The target is a hemerythrin HHE cation binding domain-containing protein from Hyphomicrobiales. Its binding site is a helical surface where aromatic and aliphatic side chains lie among charged and polar ones.

Target sequence: MSDAPPIDPALRLGSRAHLPDDLLALLRKYPREVWPEHENLGELAKFWLARHDMFRELCAILAKSAEDLREGRIDPAEFRGFFAPRMRFFLHQLNGHHQIEDHAYFPAFMAAEASLTRGFEILENDHEIIHGDLVRMGEAGNALVESLSQDRDAQMRSAETMSGELTGFLTGLHRHLADEEDIIVPLILDRTEEKLGVK

The starting design, a 79-residue minibinder: MDFFDFYFDLMESDDDDGKALKSYLDENHSRDDLTLEDIMNTNRVLFVVLRIYVAHKKGDKKRERELRRELKELIKELR

Computed backbone of the complex, before any changes:
């Protein structure tokens, strides 16, 4: 209690339904429907958005594959070959994506627009929560892979745990990535990647 | 999920591009001392893979071959 973080508990990932309206002024100027054709949507922003889509999709695919194992729709050897490399990619690449944001992109954005600093602090706190979630999911993934050499009941329970973890995580990931996009893309369209120093 | 199928097929291929990509990522996964620069360089590699995928989807074989050479040269530069 005496060392509680400055982030309002209602704005923590898992609790918030949306960002405060004052952080979304640039989104009103550059609503999502104008993003694909805007001249300032550069190669960095396009790649960055594509990676967000890939993380959403891969998380869902991993969750479905665990469900398929639980339901007997895929045999254990086939599941291992599909799940293990994709889970490793997901865990490593999402963590790396957030490290680049925390150490390179967010500082540049905050230096360019001080009024959004609170928004980037909320997003950095999200990354801390997500990192903890990724550690737990990695442990669940290891347990699931180990269960493939055990009996069917062990496989079903581990797969149910993994699918539940991934499905719950995906809900938070959707919120986090959408809020992040809603702050950052309008800023890029307003200032350009070059002027923001992220090109 | 077309991109991830393409990506993993490439990593498991026997050609020089797949071997270079897999070797690079395996080495990075085995290190516990990655710097921010190392992480950003991996991101550059994956950006080229995404561009290869786009060229592949369009059927632009000349562009795809060019980007595959670029990928191998980038990985060589980063080693």
């Amino acid at each position: 209690m005496s060392d509680a973080p400055p982030i309002d508990p209602a704005l923590r990932l898992g609790s918030r339904a949306h960002l405060p309206d004052d952080l979304l002024a640039l989104l009103r100027k550059y609503p999502r429907e104008v993003w694909p054709e805007h001249e300032n949507l550069g190669e960095l922003a396009k790649f960055w958005l594509a990676r967000h889509d890939m993380f959403r999709e891969l998380c869902a695919i991993l969750a479905k594959s665990a469900e398929d194992l639980r339901e007997g729709r895929i045999d254990p050897a086939e599941f291992r070959g599909f799940f293990a490399p994709r889970m490793r990619f997901f865990l490593h690449q999402l963590n790396g994506h957030h490290q680049i944001e925390d150490h390179a992109y967010f500082p540049a954005f905050m230096a360019a627009e001080a009024s959004l600093t609170r928004g980037f602090e909320i997003l950095e706190n999200d990354h801390e929560i997500i990192h903890g979630d990724l550690v737990r999911m990695g442990e669940a993934g290891n347990a699931l892979v180990e269960s493939l050499s055990q009996d069917r009941d062990a496989q079903m329970r581990s797969a149910e745990t993994m699918s539940g973890e991934l499905t719950g995580f995906l809900t938070g990931l959707h919120r986090h990535l959408a809020d992040e996009e809603d702050i950052i893309v309008p800023l890029i369209l307003d200032r350009t990647e070059e002027k923001l120093g992220v090109k | 999920m077309d991109f991830f199928d393409f990506y993993f097929d490439l990593m498991e291929s026997d050609d020089d591009d797949g071997k270079a990509l897999k070797s690079y990522l395996d080495e990075n996964h085995s290190r516990d001392d990655l710097t921010l620069e190392d992480i950003m360089n991996t991101n550059r590699v994956l950006f080229v893979v995404l561009r290869i995928y786009v060229a592949h989807k369009k059927g632009d074989k000349k562009r795809e071959r060019e980007l595959r050479r670029e990928l191998k040269e980038l990985i060589k530069e980063l080693r």

All structures and outcomes here are predictions from computer models of the interface, and none is a measurement.

At the start, binder helix 1 lies against target Met54, Leu58, Pro85, Arg86 and Phe89. Helix 2 meets target Arg88 and His92, while helix 3 runs from target His103 and Ile100 across to Phe47. Each variant is made from, and compared with, the current lead, meaning the best design so far.

The double mutation I39S and F47L ranks about level with the starting design and is not kept. Both positions are in helix 3. Binder Ser39 stays against target Gly96 and Ile100, and replaces isoleucine's packing on target Gln99 with a hydrogen bond. Binder Leu47 touches target Phe47, as the phenylalanine did. Elsewhere, a salt bridge forms between binder Arg51 and target Glu43 while that between binder Asp5 and target Arg86 disappears, so gains and losses may cancel.

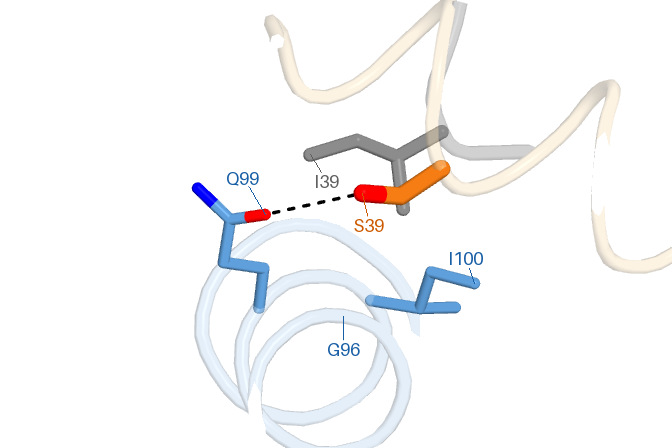
I39S beside target Gly96, Gln99 and Ile100, with the old side chain in gray, the new one in orange and target residues in blue. Here and below, any dashes link polar atoms that lie close in one sampled model; the text goes by what most predictions agree on, which may be fewer bonds.

D32S leaves the ranking essentially unchanged. Binder position 32 lies in a loop, where neither aspartate nor serine makes lasting contact with the target, which probably explains why removing the charge matters so little.

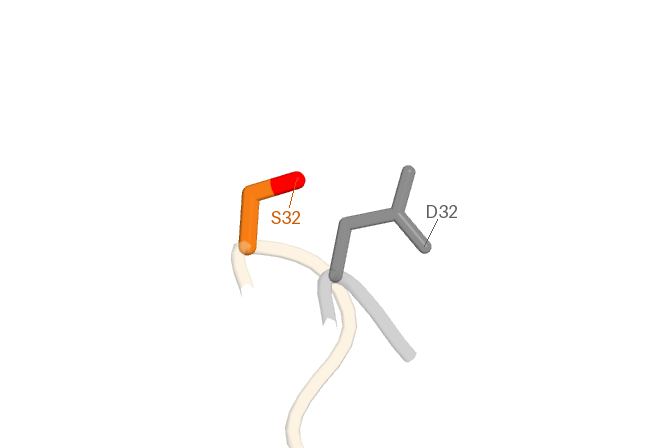
D32S in the binder, with no target residue near enough to be drawn.

With N43L, the design is expected to be a much weaker binder. Asn43, in binder helix 3, rests against target Phe47 and Ile100 and hydrogen-bonds to target Arg51. The leucine variant cannot be placed reliably on the target, so there are no new contacts to read. Leucine is similar in size but lacks the flat, polar amide, suggesting that shape or polarity matters here.

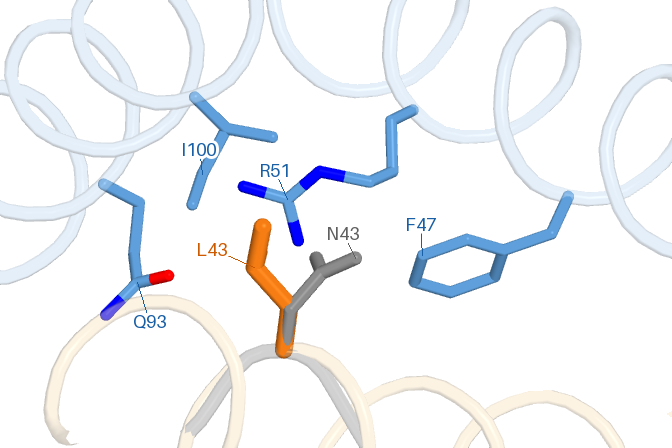
N43L among target Phe47, Arg51, Gln93 and Ile100.

The helix 2 mutation H29F ranks alongside the current lead without replacing it. Binder His29 lies against target Arg88 and His92; phenylalanine keeps those neighbours and adds target Phe89. Either flat ring seems to suit this spot.

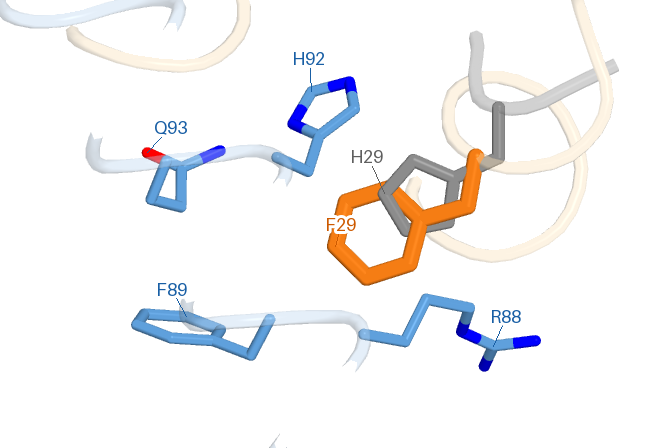
H29F with target Arg88, Phe89, His92 and Gln93.

L46W ranks lower. Leu46, in binder helix 3, contacts target Phe89 and Gln93. Tryptophan retains both, reaches target Phe47, Arg51 and Met54, and hydrogen-bonds to Gln93. These contacts do not explain the decline, though the large ring may be hard to accommodate. Touching more of the target does not guarantee a better fit.

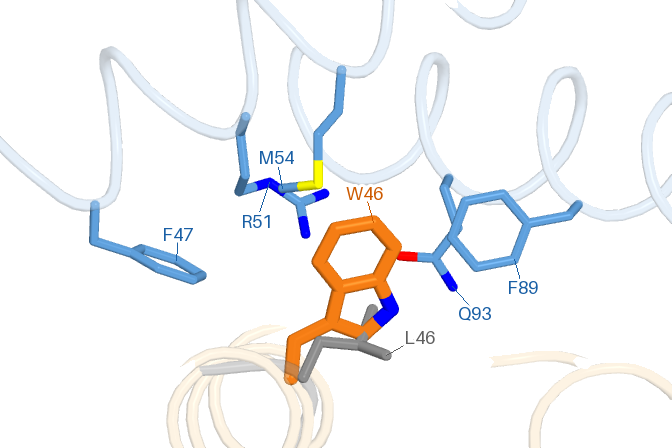
L46W surrounded by target Phe47, Arg51, Met54, Phe89 and Gln93.

Combining I39N with L46R gives a variant that ranks far lower. In the current lead, binder Ile39 covers target Gly96, Gln99 and Ile100, and binder Leu46 meets target Phe89 and Gln93. With both replaced, no dependable arrangement of the complex emerges. Burying polar groups is costly, and the new arginine might be repelled by target Arg51, but neither mutation can be blamed individually.

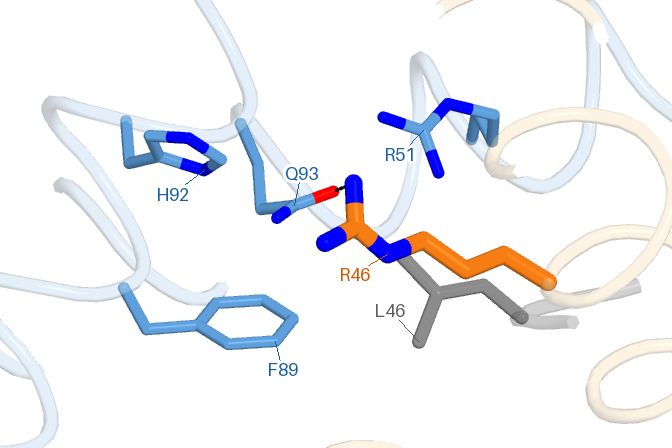
L46R near target Arg51, Phe89, His92 and Gln93.

The L36V variant is expected to be a weaker binder. Leu36, early in binder helix 3, spans target Ile100 and His103, whereas valine reaches only His103. Its shorter reach may be the cause, and branching close to the backbone also makes valine less comfortable in a helix.

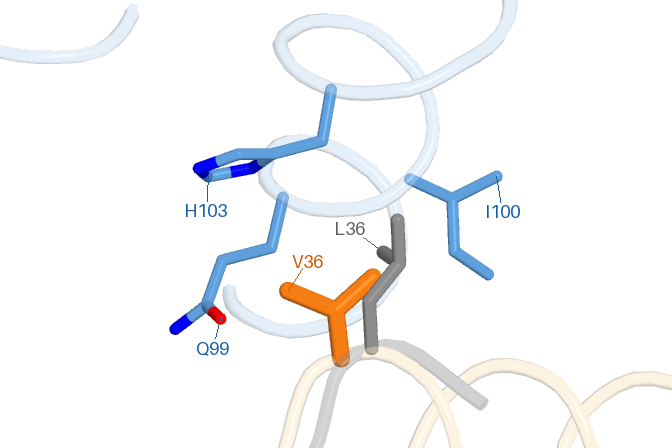
L36V next to target Gln99, Ile100 and His103.

F8W ranks higher and becomes the current lead. In binder helix 1, Phe8 lies on target Pro85 and Arg86, and the larger tryptophan extends to target Phe89 as well. The broader aromatic face plausibly covers this patch better. Other contacts adjust too. Binder His29 gains target Phe89 and a backbone hydrogen bond with target His92, and binder Leu46 shifts from target Phe89 to Phe47. The gain comes despite binder Asp5 losing its salt bridge to target Arg86 and binder Asn43 its hydrogen bond to target Arg51.

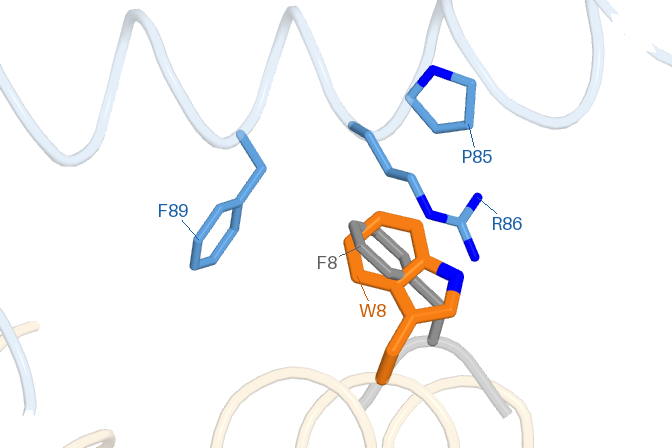
F8W with target Pro85, Arg86 and Phe89.

Adding L36M and N43V to this lead lowers its rank. Binder Leu36 now touches just target His103, and methionine adds target Gln99. Binder Val43 sits against target Phe47 and Ile100, just as asparagine does. The contacts offer no clear cause. A preference for asparagine at 43 would agree with N43L, but the methionine could also be responsible.

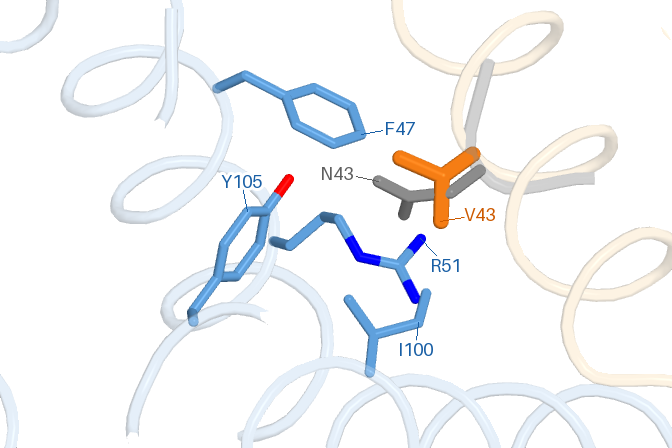
N43V among target Phe47, Arg51, Ile100 and Tyr105.

W8M is expected to make a weaker binder. Where binder Trp8 covers target Pro85, Arg86 and Phe89, the slender, flexible methionine finds no stable partner. Nearby, binder Phe4 loses target Met54 and Leu58, while binder Phe3 picks up target Phe89. Binder Asp2 leaves target Glu57 for Ile61 and a salt bridge with Arg86. A ring at position 8 appears to help seat helix 1.

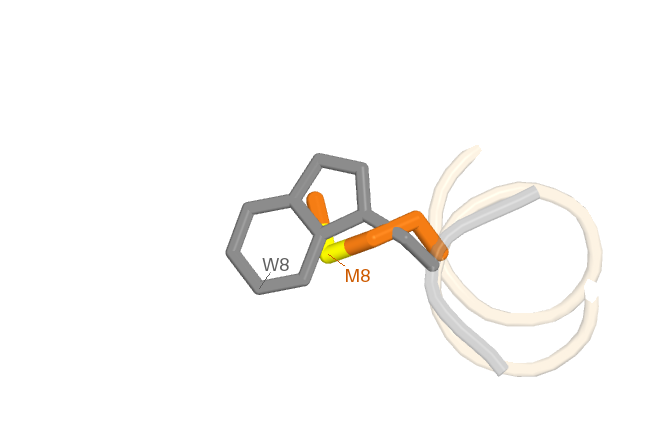
W8M with the old binder overlaid on the new pose, and no target residue close enough to be drawn.

Together, L46Y and F47Y rank far below the current lead. Binder residue 46 exchanges target Phe47 for Phe89 and Gln93, hydrogen-bonding to the latter. Binder residue 47 keeps target Phe47 but loses Glu43. The disturbance spreads beyond helix 3: binder Trp8 loses target Phe89, and binder His29 loses target Arg88 and the backbone hydrogen bond with His92. As with L46W, a bulky ring at 46 may fit poorly, although this pair does not isolate its effect.

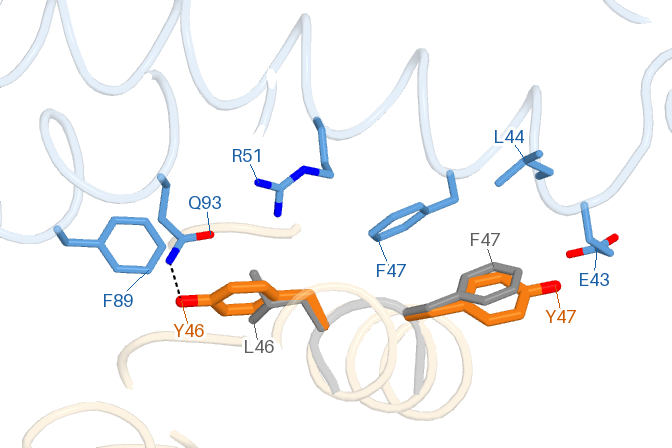
L46Y and F47Y with target Glu43, Leu44, Phe47, Arg51, Phe89 and Gln93.

The W8D variant is expected to be a far weaker binder. Aspartate holds none of tryptophan's contacts with target Pro85, Arg86 and Phe89, and the binder shifts on the target. Binder Asp2, Phe3 and Phe4 change partners as they do in W8M. An acid near target Arg86 might look attractive, but no steady salt bridge forms from position 8, which seems to need a broad nonpolar surface.

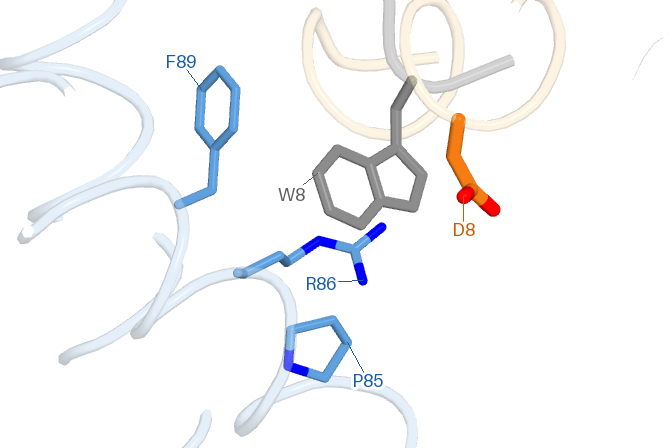
W8D near target Pro85, Arg86 and Phe89.

Pairing H29S with F47Y ranks lower. In the current lead, binder His29 touches target Arg88, Phe89 and His92, with a backbone hydrogen bond to His92 and a hydrogen bond to Gln93. Serine retains only the packing against His92. Binder Tyr47 keeps phenylalanine's contacts with target Glu43 and Phe47 and adds a hydrogen bond to Glu43, while binder Trp8 loses target Phe89. Removing the ring at 29 is a plausible cause, though the tyrosine is never tested alone.

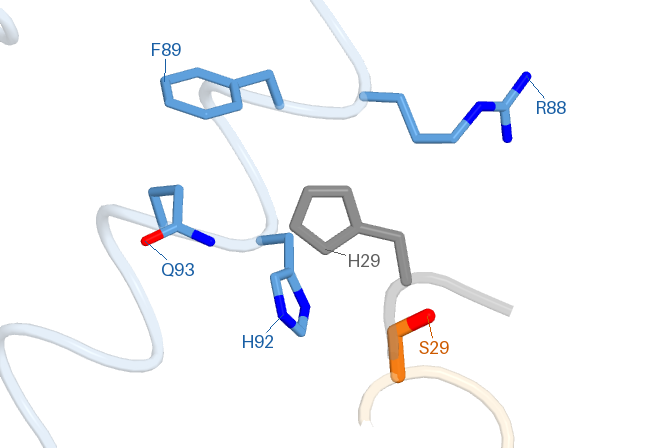
H29S beside target Arg88, Phe89, His92 and Gln93.

With L50Y, the design is expected to be a much stronger binder, and it becomes the current lead. Leu50, in binder helix 3, contacts target Phe47 and Ala50. Tyrosine keeps both and extends to target Lys46, whose long hydrocarbon stem offers a surface for a ring. Binder Phe3 also gains target Phe47, binder His29 settles against target Gln93, and binder Asn43 recovers its hydrogen bond to target Arg51, although binder Met40 loses target Ile100. The benefit may combine local coverage with better overall seating.

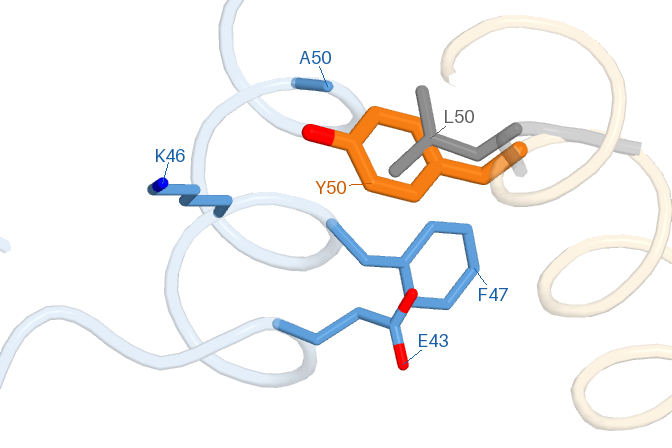
L50Y with target Glu43, Lys46, Phe47 and Ala50.

The variant carrying D2S and Y7L ranks higher, and both mutations join F8W and L50Y in the current lead. Asp2, in the binder's N-terminal loop, places a negative charge near target Glu57; serine replaces that likely repulsion with a hydrogen bond. In helix 1, binder Leu7 keeps tyrosine's contact with target Phe89. Charge relief is the more visible explanation, but the credit belongs to the pair.

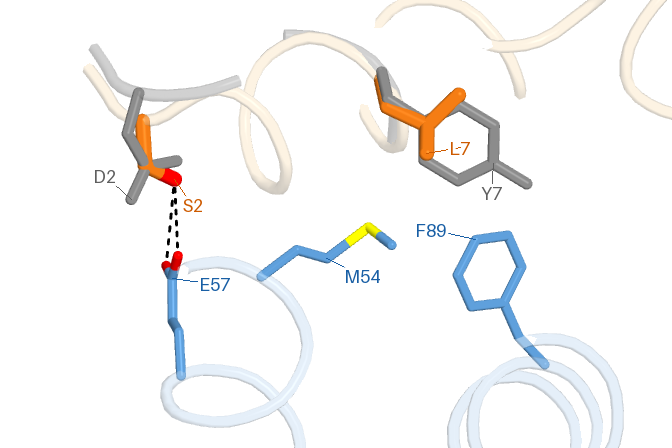
Y7L and D2S with target Met54, Glu57 and Phe89.

M40Y makes no appreciable difference to the ranking and is not carried forward. In this lead, Met40 of binder helix 3 again touches target Ile100. Tyrosine does so too and adds target Ala104, so there seems to be room for a ring but little reward for one.

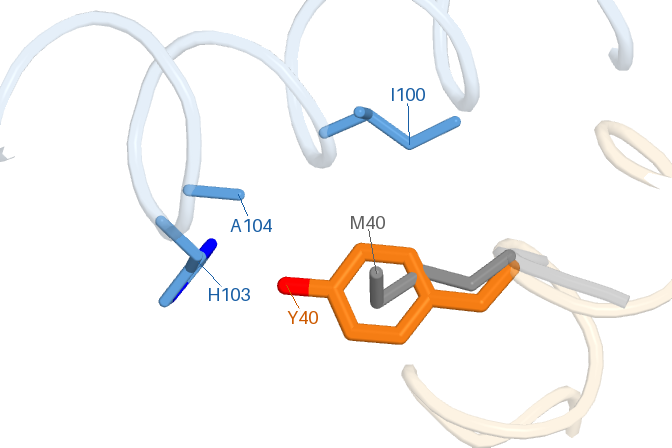
M40Y next to target Ile100, His103 and Ala104.

S2R is expected to bind about as well as the current lead, which keeps its serine. Binder Arg2 lies against target Glu57 and forms a salt bridge in place of serine's hydrogen bond, while binder Phe4 loses target Glu57 and Ile61. That lost packing may offset the attraction, and salt bridges on flexible ends often contribute little anyway.

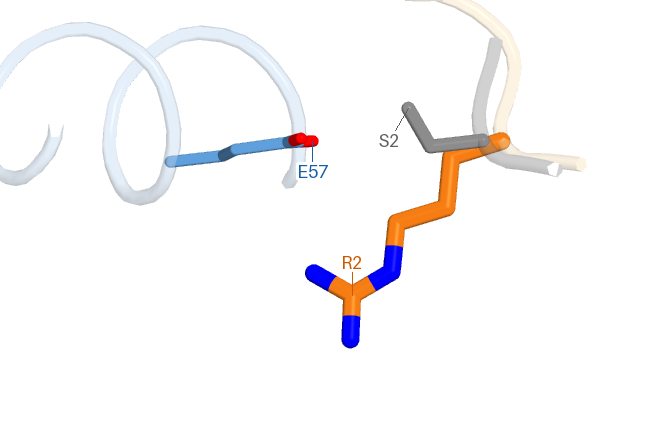
S2R beside target Glu57.

The best design overall carries D2S, Y7L, F8W and L50Y. It ranks far above the starting design, and its interface is predicted with confidence.

Its sequence is: MSFFDFLWDLMESDDDDGKALKSYLDENHSRDDLTLEDIMNTNRVLFVVYRIYVAHKKGDKKRERELRRELKELIKELR

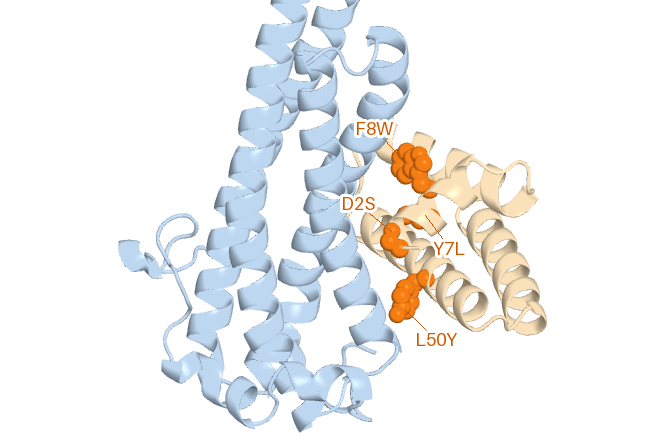
The whole final complex, with the target in pale blue, the binder in pale orange and side chains that differ from the start as orange spheres.

Against this target, the predictions favor a binder that covers the nonpolar surface around target Phe47, Met54 and Phe89, with large rings in selected places. The clearest preferences are tryptophan at binder position 8, over target Pro85, Arg86 and Phe89, and tyrosine at 50, over target Lys46, Phe47 and Ala50. Binder Phe3, Phe4, Leu7 and Phe47 complete the modelled packing.

The predictions also favor keeping binder Asn43, a compact amide within reach of target Arg51, and the leucines at 36 and 46. Binder position 29 appears to suit a ring, either histidine or phenylalanine. Near target Glu57, serine and arginine fare alike at binder position 2, and avoiding an acid there looks sensible, though that evidence comes from a double mutation. Binder positions 32 and 40 tolerate the replacements tried.

The changes the predictions disfavor in the binder are removing the ring at 8, putting leucine at 43, shortening 36 to valine and enlarging 46 to tryptophan. Valine at 43, tyrosine or arginine at 46 and serine at 29 are also suspect, on the evidence of paired mutations. Extra contacts alone are a poor guide, so each side chain is best judged by how it fits its own patch and what it does to the rest of the interface.